The antibody Fv followed here covered a largely helical surface of barrier-to-autointegration factor 1, a small DNA-binding protein. That surface combined a hydrophobic patch, a polar loop with acidic side chains in and around it, and the end of the target's chain.

Target sequence: MSSTSKKHQSFCSEPMKGKPVTALPGIGPGCASQLQSQGYHKATDVFGHYLTVNENRNEFQDWLKDQSGANAKQQGDCYKAMRDWSDNNL

Starting antibody: VH: QITLKESGPTLVKPTQTLTLTCTVSGFSLAKNKINWIRQPPGKALEWLGVIVLEDLKLYNAAFMSRLTITKDNSKNQVVLTMNNMDPVDTATYYCARSTRLSDHFIIAYWGQGTLVTVSS VL: DIQMTQSPSSLSASVGDRVTITCKASQDISNLLAWYQQKPGKAPKLLIYDASTRFTGVPDRFSGSGYGTDFTFTISSLQPEDIATYFCQQTKRGNPTFGQGTKLEIK

Folding the sequences together gives this model.
Amino acid sequence: MSSTSKKHQSFCSEPMKGKPVTALPGIGPGCASQLQSQGYHKATDVFGHYLTVNENRNEFQDWLKDQSGANAKQQGDCYKAMRDWSDNNL
Amino acid sequence: QITLKESGPTLVKPTQTLTLTCTVSGFSLAKNKINWIRQPPGKALEWLGVIVLEDLKLYNAAFMSRLTITKDNSKNQVVLTMNNMDPVDTATYYCARSTRLSDHFIIAYWGQGTLVTVSS
Amino acid sequence: DIQMTQSPSSLSASVGDRVTITCKASQDISNLLAWYQQKPGKAPKLLIYDASTRFTGVPDRFSGSGYGTDFTFTISSLQPEDIATYFCQQTKRGNPTFGQGTKLEIK
């Protein structure tokens, strides 16, 4: 799943409530399946962890790698989505 | 001028529910993160939780079974509810706004605090 | 939880003195540490974040340093208005934890 500017722009310009983890930039079907098996079903669950690590880049990306198997690009794309969504909506 | 002000009862009996209100001005509550922190007499500050959106909150695990934080953007108010109060919960309670500095949020603006005493 | 241990617990110094307070984290927090001033009966004020960056409006006499687990807060020339309790806070986790504080008094 591409984390292109389209997916990123769409996610960051819309309310997060109700969106599945597959809507997250950088999260394809494989990573989504692993997140779901760990109890992270919605985008807000992932953002909740972003809050748990106080929005720290390295902490969030390490967690995402551990929980989803995301590679470095996927980790960065998802972190940037968390940050940019927060900047747009908070 | 950014301000936060805590209000609510100063005396609560054991087992009762505490409700505190944080009234804010000088910024948009809808676009900001509000924390509750307390300080027992003579002890370190304890973070209780933060609310970002009604469905985006984080609570300190030690308190999460008794805590609810809600916000009403139209009233510029954040409300802390803590159930089953005990004398060890006697503390000064603060609300505080996080501000983005660098790549993360830092608690930068604090209310004056309100002392809540839990006693029979 | 990341425990923050502060020393000394209290300190007495004269106007013009250099004052140093230390804070130790129970695990590596990189530079993710803040320092606060709390004057008697008043709200805490942020002085330093990211270990060494002064917050807006904070006088130059206040500084901080450190990385990892060991952090230092310094007042280069103590002023009468600096009577306060000073405490650190780790900012690595969304469940912040605080040092016990250092009560600073002037002789």

Residues are numbered sequentially along each chain, not by an antibody scheme. At the start, heavy CDR-H2 lay against target Thr44, Phe47, Leu51 and Leu90, while heavy CDR-H3 and light CDR-L3 held the stretch from target Thr52 to Glu59. All structures and outcomes described here were computed predictions, and none was checked by experiment. Each design was made from the best one so far, called the baseline.

## Design 1: light Leu32Met/Lys92Leu

Light Leu32Met/Lys92Leu kept predicted affinity at about the baseline level. Light Lys92 had formed a salt bridge with target Glu59 and a backbone hydrogen bond to target Asn56; leucine only packed against Glu59. Light residue 32 grazed Asn56 either way. Heavy CDR-H3 also lost two hydrogen bonds, so the interface appeared to tolerate some loss of polar contacts. Neither substitution was kept.

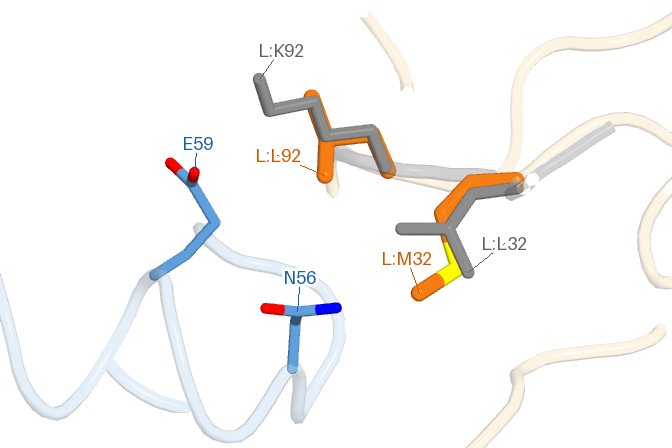
Light Lys92Leu and Leu32Met near target Asn56 and Glu59, with old side chains gray, new ones orange and target residues blue. Dashes in these pictures mark polar contacts in a single prediction; some don't hold up in repeat predictions, and the text doesn't count them.

## Design 2: light Arg93Tyr

Light Arg93Tyr was predicted to be a roughly neutral change. The arginine's salt bridge with target Glu59 gave way to tyrosine packing against target Val53, and light Leu32 settled against target Asn56. The new packing may have offset the lost charge pair. The baseline stayed as it was.

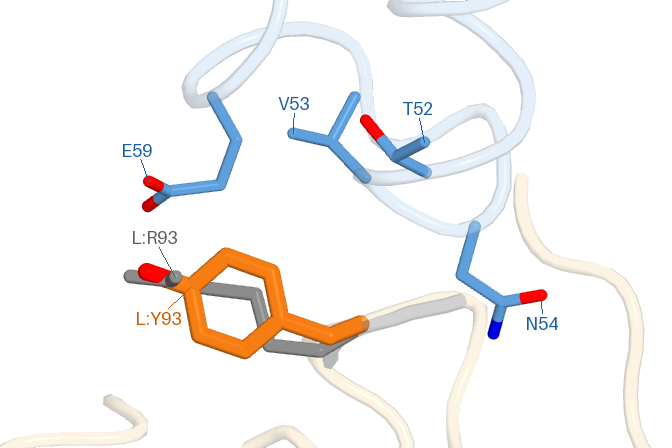
Light Arg93Tyr with target Thr52, Val53, Asn54 and Glu59.

## Design 3: heavy Leu53Phe

Heavy Leu53Phe made little difference to modelled binding. Leucine had only brushed target Trp85 and Leu90, whereas the larger ring rested on Trp85. Heavy Asp55 gained a salt bridge with target Lys17, but heavy His104 lost its hydrogen bond to target Asn56. Gains and losses may have cancelled, and the substitution was dropped.

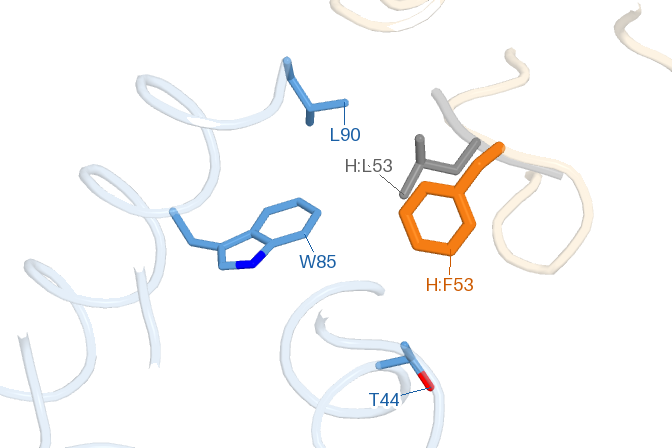
Heavy Leu53Phe with target Thr44, Trp85 and Leu90.

## Design 4: heavy Leu58Ile

In the heavy Leu58Ile variant, predicted recognition of the target about equalled the baseline's. Isoleucine packed against target Leu51, where leucine had made glancing contact with Leu51 and Thr52. Rearranging a hydrophobic side chain of the same size apparently mattered little here, and leucine stayed.

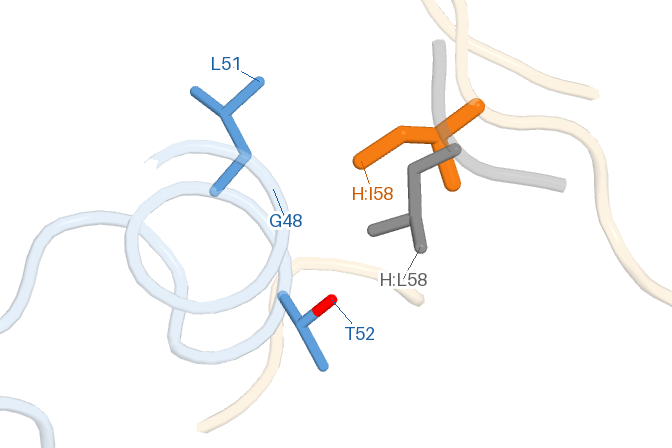
Heavy Leu58Ile with target Gly48, Leu51 and Thr52.

## Design 5: heavy Leu29Arg

With heavy Leu29Arg, recognition was expected to improve. The leucine in CDR-H1 had made no consistent contact with the target. Arginine hydrogen-bonded to the backbone of target Asp87, Asn88 and Leu90 and lay against Asn89 and Leu90. The end of a helix exposes carbonyl oxygens, which plausibly suited a long, positive hydrogen-bond donor.

The gain came although heavy Lys31 left target Leu90, heavy Lys33 lost its salt bridge with target Glu55, and heavy Arg100 approached the like charge of target Arg83. This design became the baseline.

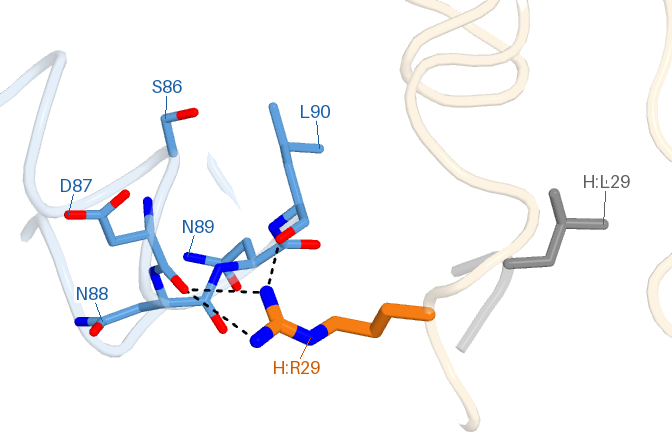
Heavy Leu29Arg with target Ser86 through Leu90, the old binder laid onto the new pose.

## Design 6: heavy Asp55Asn/light Gly94Arg

Heavy Asp55Asn/light Gly94Arg lowered predicted affinity. Light Arg94 kept glycine's backbone hydrogen bond to target Thr52 and added a salt bridge with target Glu55, while heavy Asn55 lost the aspartate's faint contact with target Lys17. Removing a negative charge near that lysine or replacing a flexible glycine could each have been costly. The new salt bridge did not rescue the pair, which was discarded.

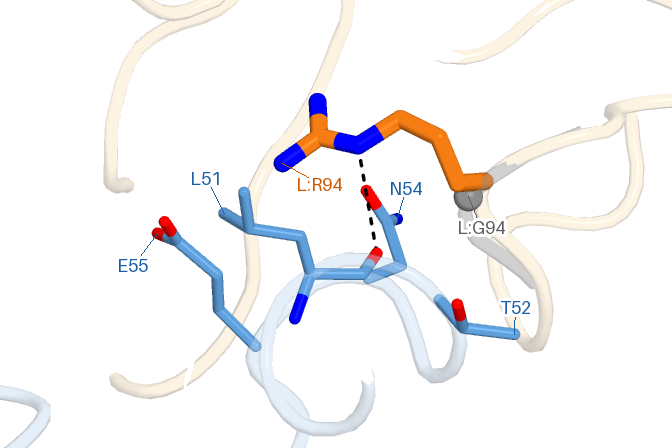
Light Gly94Arg with target Leu51, Thr52, Asn54 and Glu55.

## Design 7: heavy His104Tyr/Phe105Arg

Heavy His104Tyr/Phe105Arg was predicted to be a far worse binder. In the baseline, heavy His104 had rested on target Asn54 and Asn56 and hydrogen-bonded to the latter. Heavy Phe105 had covered target Leu51 and Glu55, its backbone bonded to Asn54. The variant could not be placed reliably on the target, so no new contacts could explain the loss or divide the blame. Both original residues stayed.

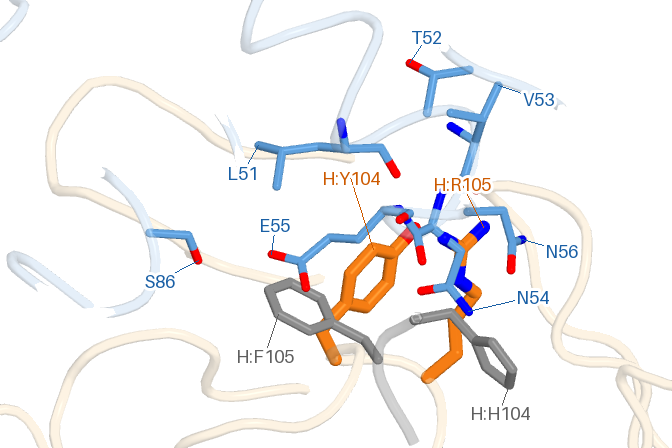
Heavy His104Tyr/Phe105Arg laid onto the earlier design's pose, with target Leu51 through Asn56 and Ser86.

## Design 8: heavy Arg100Lys/light Gly94Thr

Heavy Arg100Lys/light Gly94Thr made computed binding much weaker. Heavy Arg100 had bridged both target Glu55 and Asp87 while leaning on Arg83; lysine reached only Asp87. Arginine's broad charged group can span partners that lysine's single amine cannot. Light Thr94 added hydrogen bonds to the backbone of target Leu51 and Asn54 and packed against Thr52, yet may have strained its loop. Either substitution could have been responsible, and neither was kept.

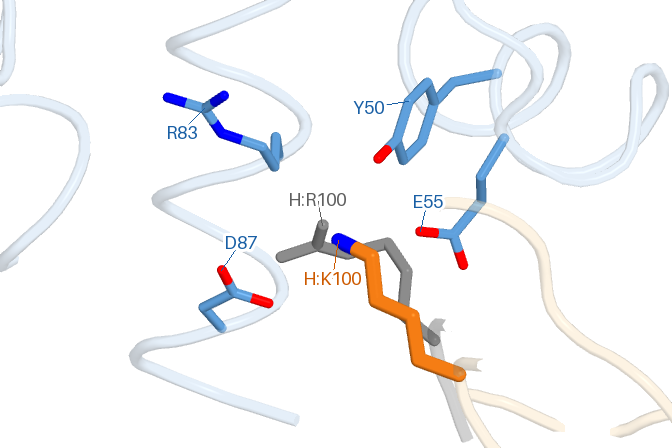
Heavy Arg100Lys with target Tyr50, Glu55, Arg83 and Asp87.

## Design 9: heavy Asp55Glu

In the heavy Asp55Glu variant, predicted recognition improved over the baseline. Aspartate had scarcely reached target Lys17, but glutamate packed against it, and neighboring heavy Leu56 gained contact with target Trp85. One extra methylene probably supplied the reach while preserving a charge complementary to lysine. The substitution joined heavy Leu29Arg in the baseline.

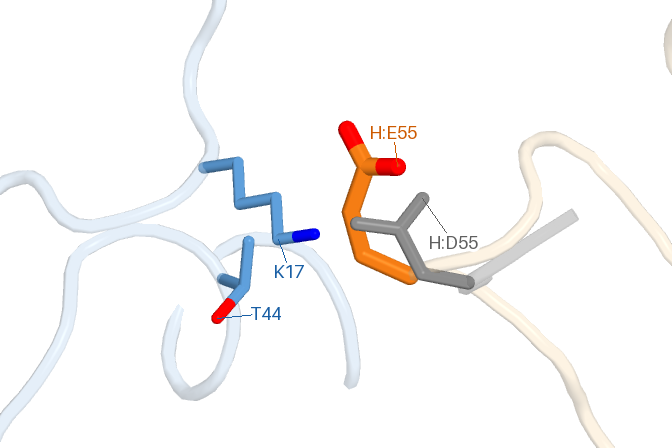
Heavy Asp55Glu with target Lys17 and Thr44.

## Design 10: heavy Val52Ile

With heavy Val52Ile, recognition was expected to deteriorate. Both side chains touched target Leu51 and Leu90, but heavy Lys33 lost contact with Leu90, and heavy Leu56 with target Trp85. The added carbon may have displaced neighbors at a site that valine already filled. Valine was retained.

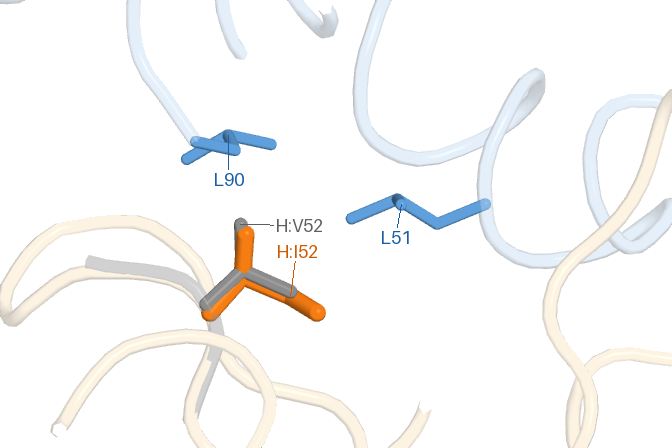
Heavy Val52Ile with target Leu51 and Leu90.

## Design 11: heavy Leu56Ile

Heavy Leu56Ile reduced predicted affinity. Leucine had spanned target Thr44, Phe47 and Trp85, whereas isoleucine missed Trp85, and heavy Arg100 lost a hydrogen bond to target Ser86. Isoleucine branches closer to the backbone, so shape seemed to matter here beyond hydrophobicity alone. The baseline was unchanged.

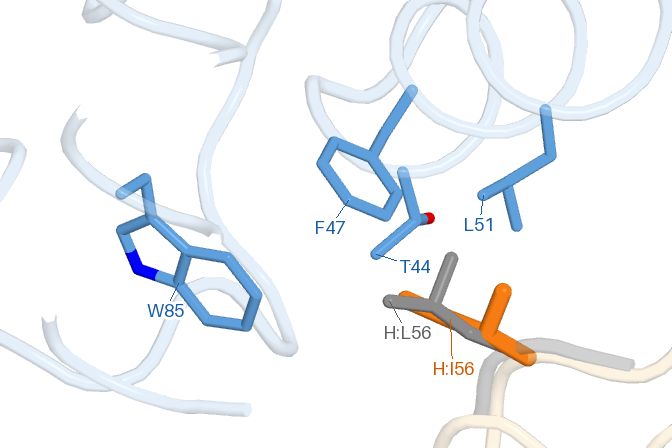
Heavy Leu56Ile with target Thr44, Phe47, Leu51 and Trp85.

## Design 12: heavy Val52Ile/Leu58Phe

Heavy Val52Ile/Leu58Phe was modelled as a much poorer binder. Both positions kept their partners, but heavy Glu55 came away from target Lys17, and heavy Leu56 from target Thr44 and Trp85. Since Val52Ile alone had cost less against the same baseline, the phenylalanine probably added to the harm, perhaps by crowding CDR-H2 against target Leu51. The pair was rejected.

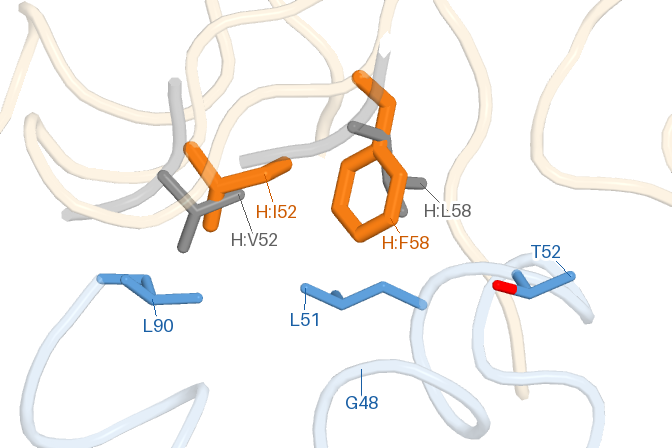
Heavy Val52Ile/Leu58Phe with target Gly48, Leu51, Thr52 and Leu90.

## Design 13: heavy Phe105Arg/light Gly94Ala

Heavy Phe105Arg/light Gly94Ala weakened predicted binding. Heavy Arg105 gained a salt bridge with target Glu55 but gave up the ring's contact with target Leu51. Light Ala94 kept the backbone bond to target Thr52 and added packing there. Further salt bridges formed elsewhere, yet heavy CDR-H2 again lost its hold on target Lys17, Thr44 and Trp85. Charge pairs seemed a poor exchange for that packing, though the two substitutions could not be separated. Neither was carried forward.

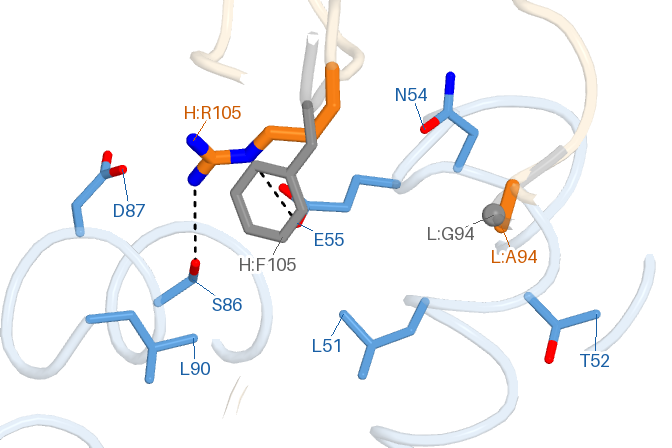
Heavy Phe105Arg/light Gly94Ala with target residues including Leu51, Thr52, Asn54 and Glu55.

## Design 14: light Arg93Tyr/Gly94Ala

In the light Arg93Tyr/Gly94Ala variant, computed recognition was poorer than in the baseline. Tyrosine again traded the salt bridge with target Glu59 for contact with target Val53, and alanine pressed against target Thr52. Heavy CDR-H2 lost contact with target Lys17 and Trp85. Because Arg93Tyr alone had been about neutral, albeit on an earlier baseline, alanine was the likelier cause. Even a methyl group here may have shifted how the antibody sat. Both were dropped.

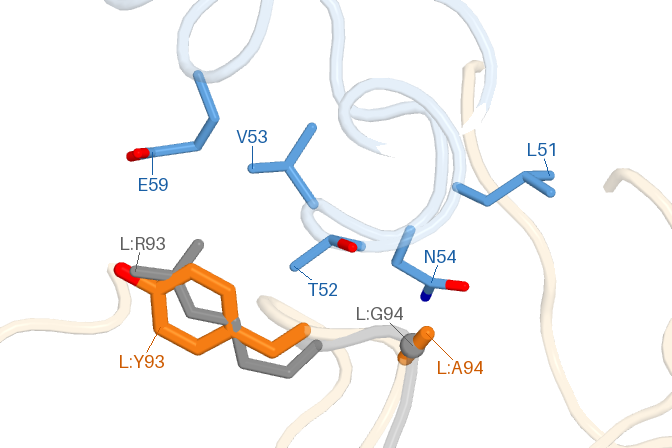
Light Arg93Tyr/Gly94Ala with target Leu51 through Asn54 and Glu59.

## Design 15: heavy Asp103Asn/light Lys92Phe

With heavy Asp103Asn/light Lys92Phe, recognition was expected to improve. Light Phe92 lay against target Glu59 in place of lysine's salt bridge. Heavy residue 103 only skimmed the target before and after, near Asn54 and Glu55. Removing its charge may have eased repulsion from target Glu55, or the ring may have packed usefully, but the contacts did not settle the matter. Both substitutions were kept.

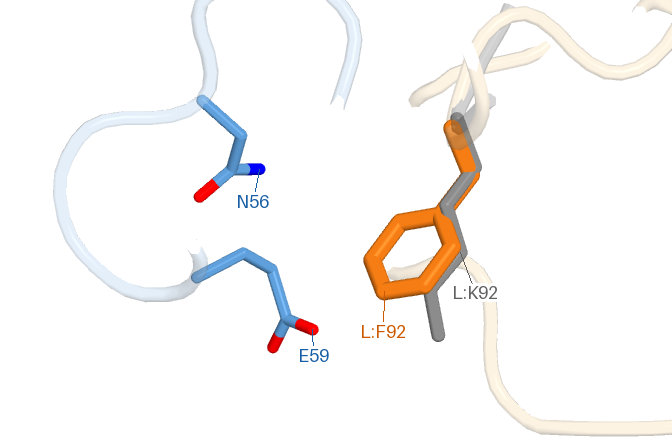
Light Lys92Phe with target Asn56 and Glu59.

## What the predictions favored

Design 15 was the best overall, combining heavy Leu29Arg/Asp55Glu/Asp103Asn with light Lys92Phe. It was predicted to bind far better than the starting antibody, with a confidently modelled interface.

Final antibody: VH: QITLKESGPTLVKPTQTLTLTCTVSGFSRAKNKINWIRQPPGKALEWLGVIVLEELKLYNAAFMSRLTITKDNSKNQVVLTMNNMDPVDTATYYCARSTRLSNHFIIAYWGQGTLVTVSS VL: DIQMTQSPSSLSASVGDRVTITCKASQDISNLLAWYQQKPGKAPKLLIYDASTRFTGVPDRFSGSGYGTDFTFTISSLQPEDIATYFCQQTFRGNPTFGQGTKLEIK

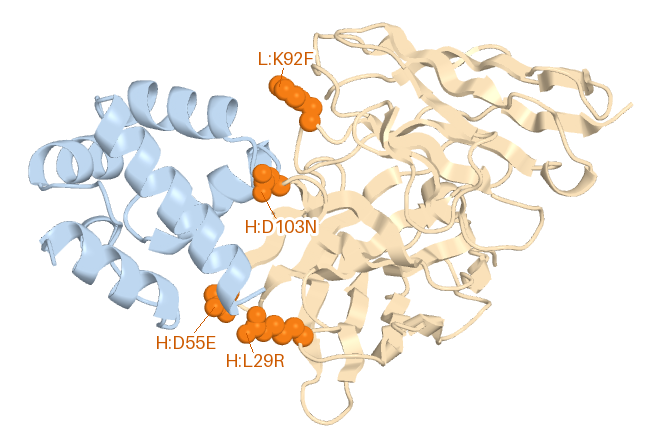
The whole final complex, with the target pale blue, the binder pale orange and side chains that differ from the start as orange spheres.

At the edges of the site, the predictions favored long, charged side chains: arginine at heavy 29 for the target's C-terminal backbone and glutamate at heavy 55 for target Lys17. Over the hydrophobic patch they favored closely fitted aliphatic residues, namely valine at heavy 52, leucine at heavy 56, and leucine or isoleucine at heavy 58. Extra bulk beside target Leu51, or earlier branching at heavy 56, was best avoided.

Around the polar loop, where the evidence came mostly from paired substitutions, they favored keeping heavy Arg100 between target Glu55 and Asp87, heavy His104 against target Asn54 and Asn56, and heavy Phe105 on target Leu51. Light 94, bonded through its backbone to target Thr52, was best left as glycine, since every design replacing it fared worse. Neutral heavy Asn103 and aromatic light Phe92 were favored together. Either light-chain salt bridge to target Glu59 appeared dispensable, and new salt bridges gained at the expense of packing did not improve predicted binding.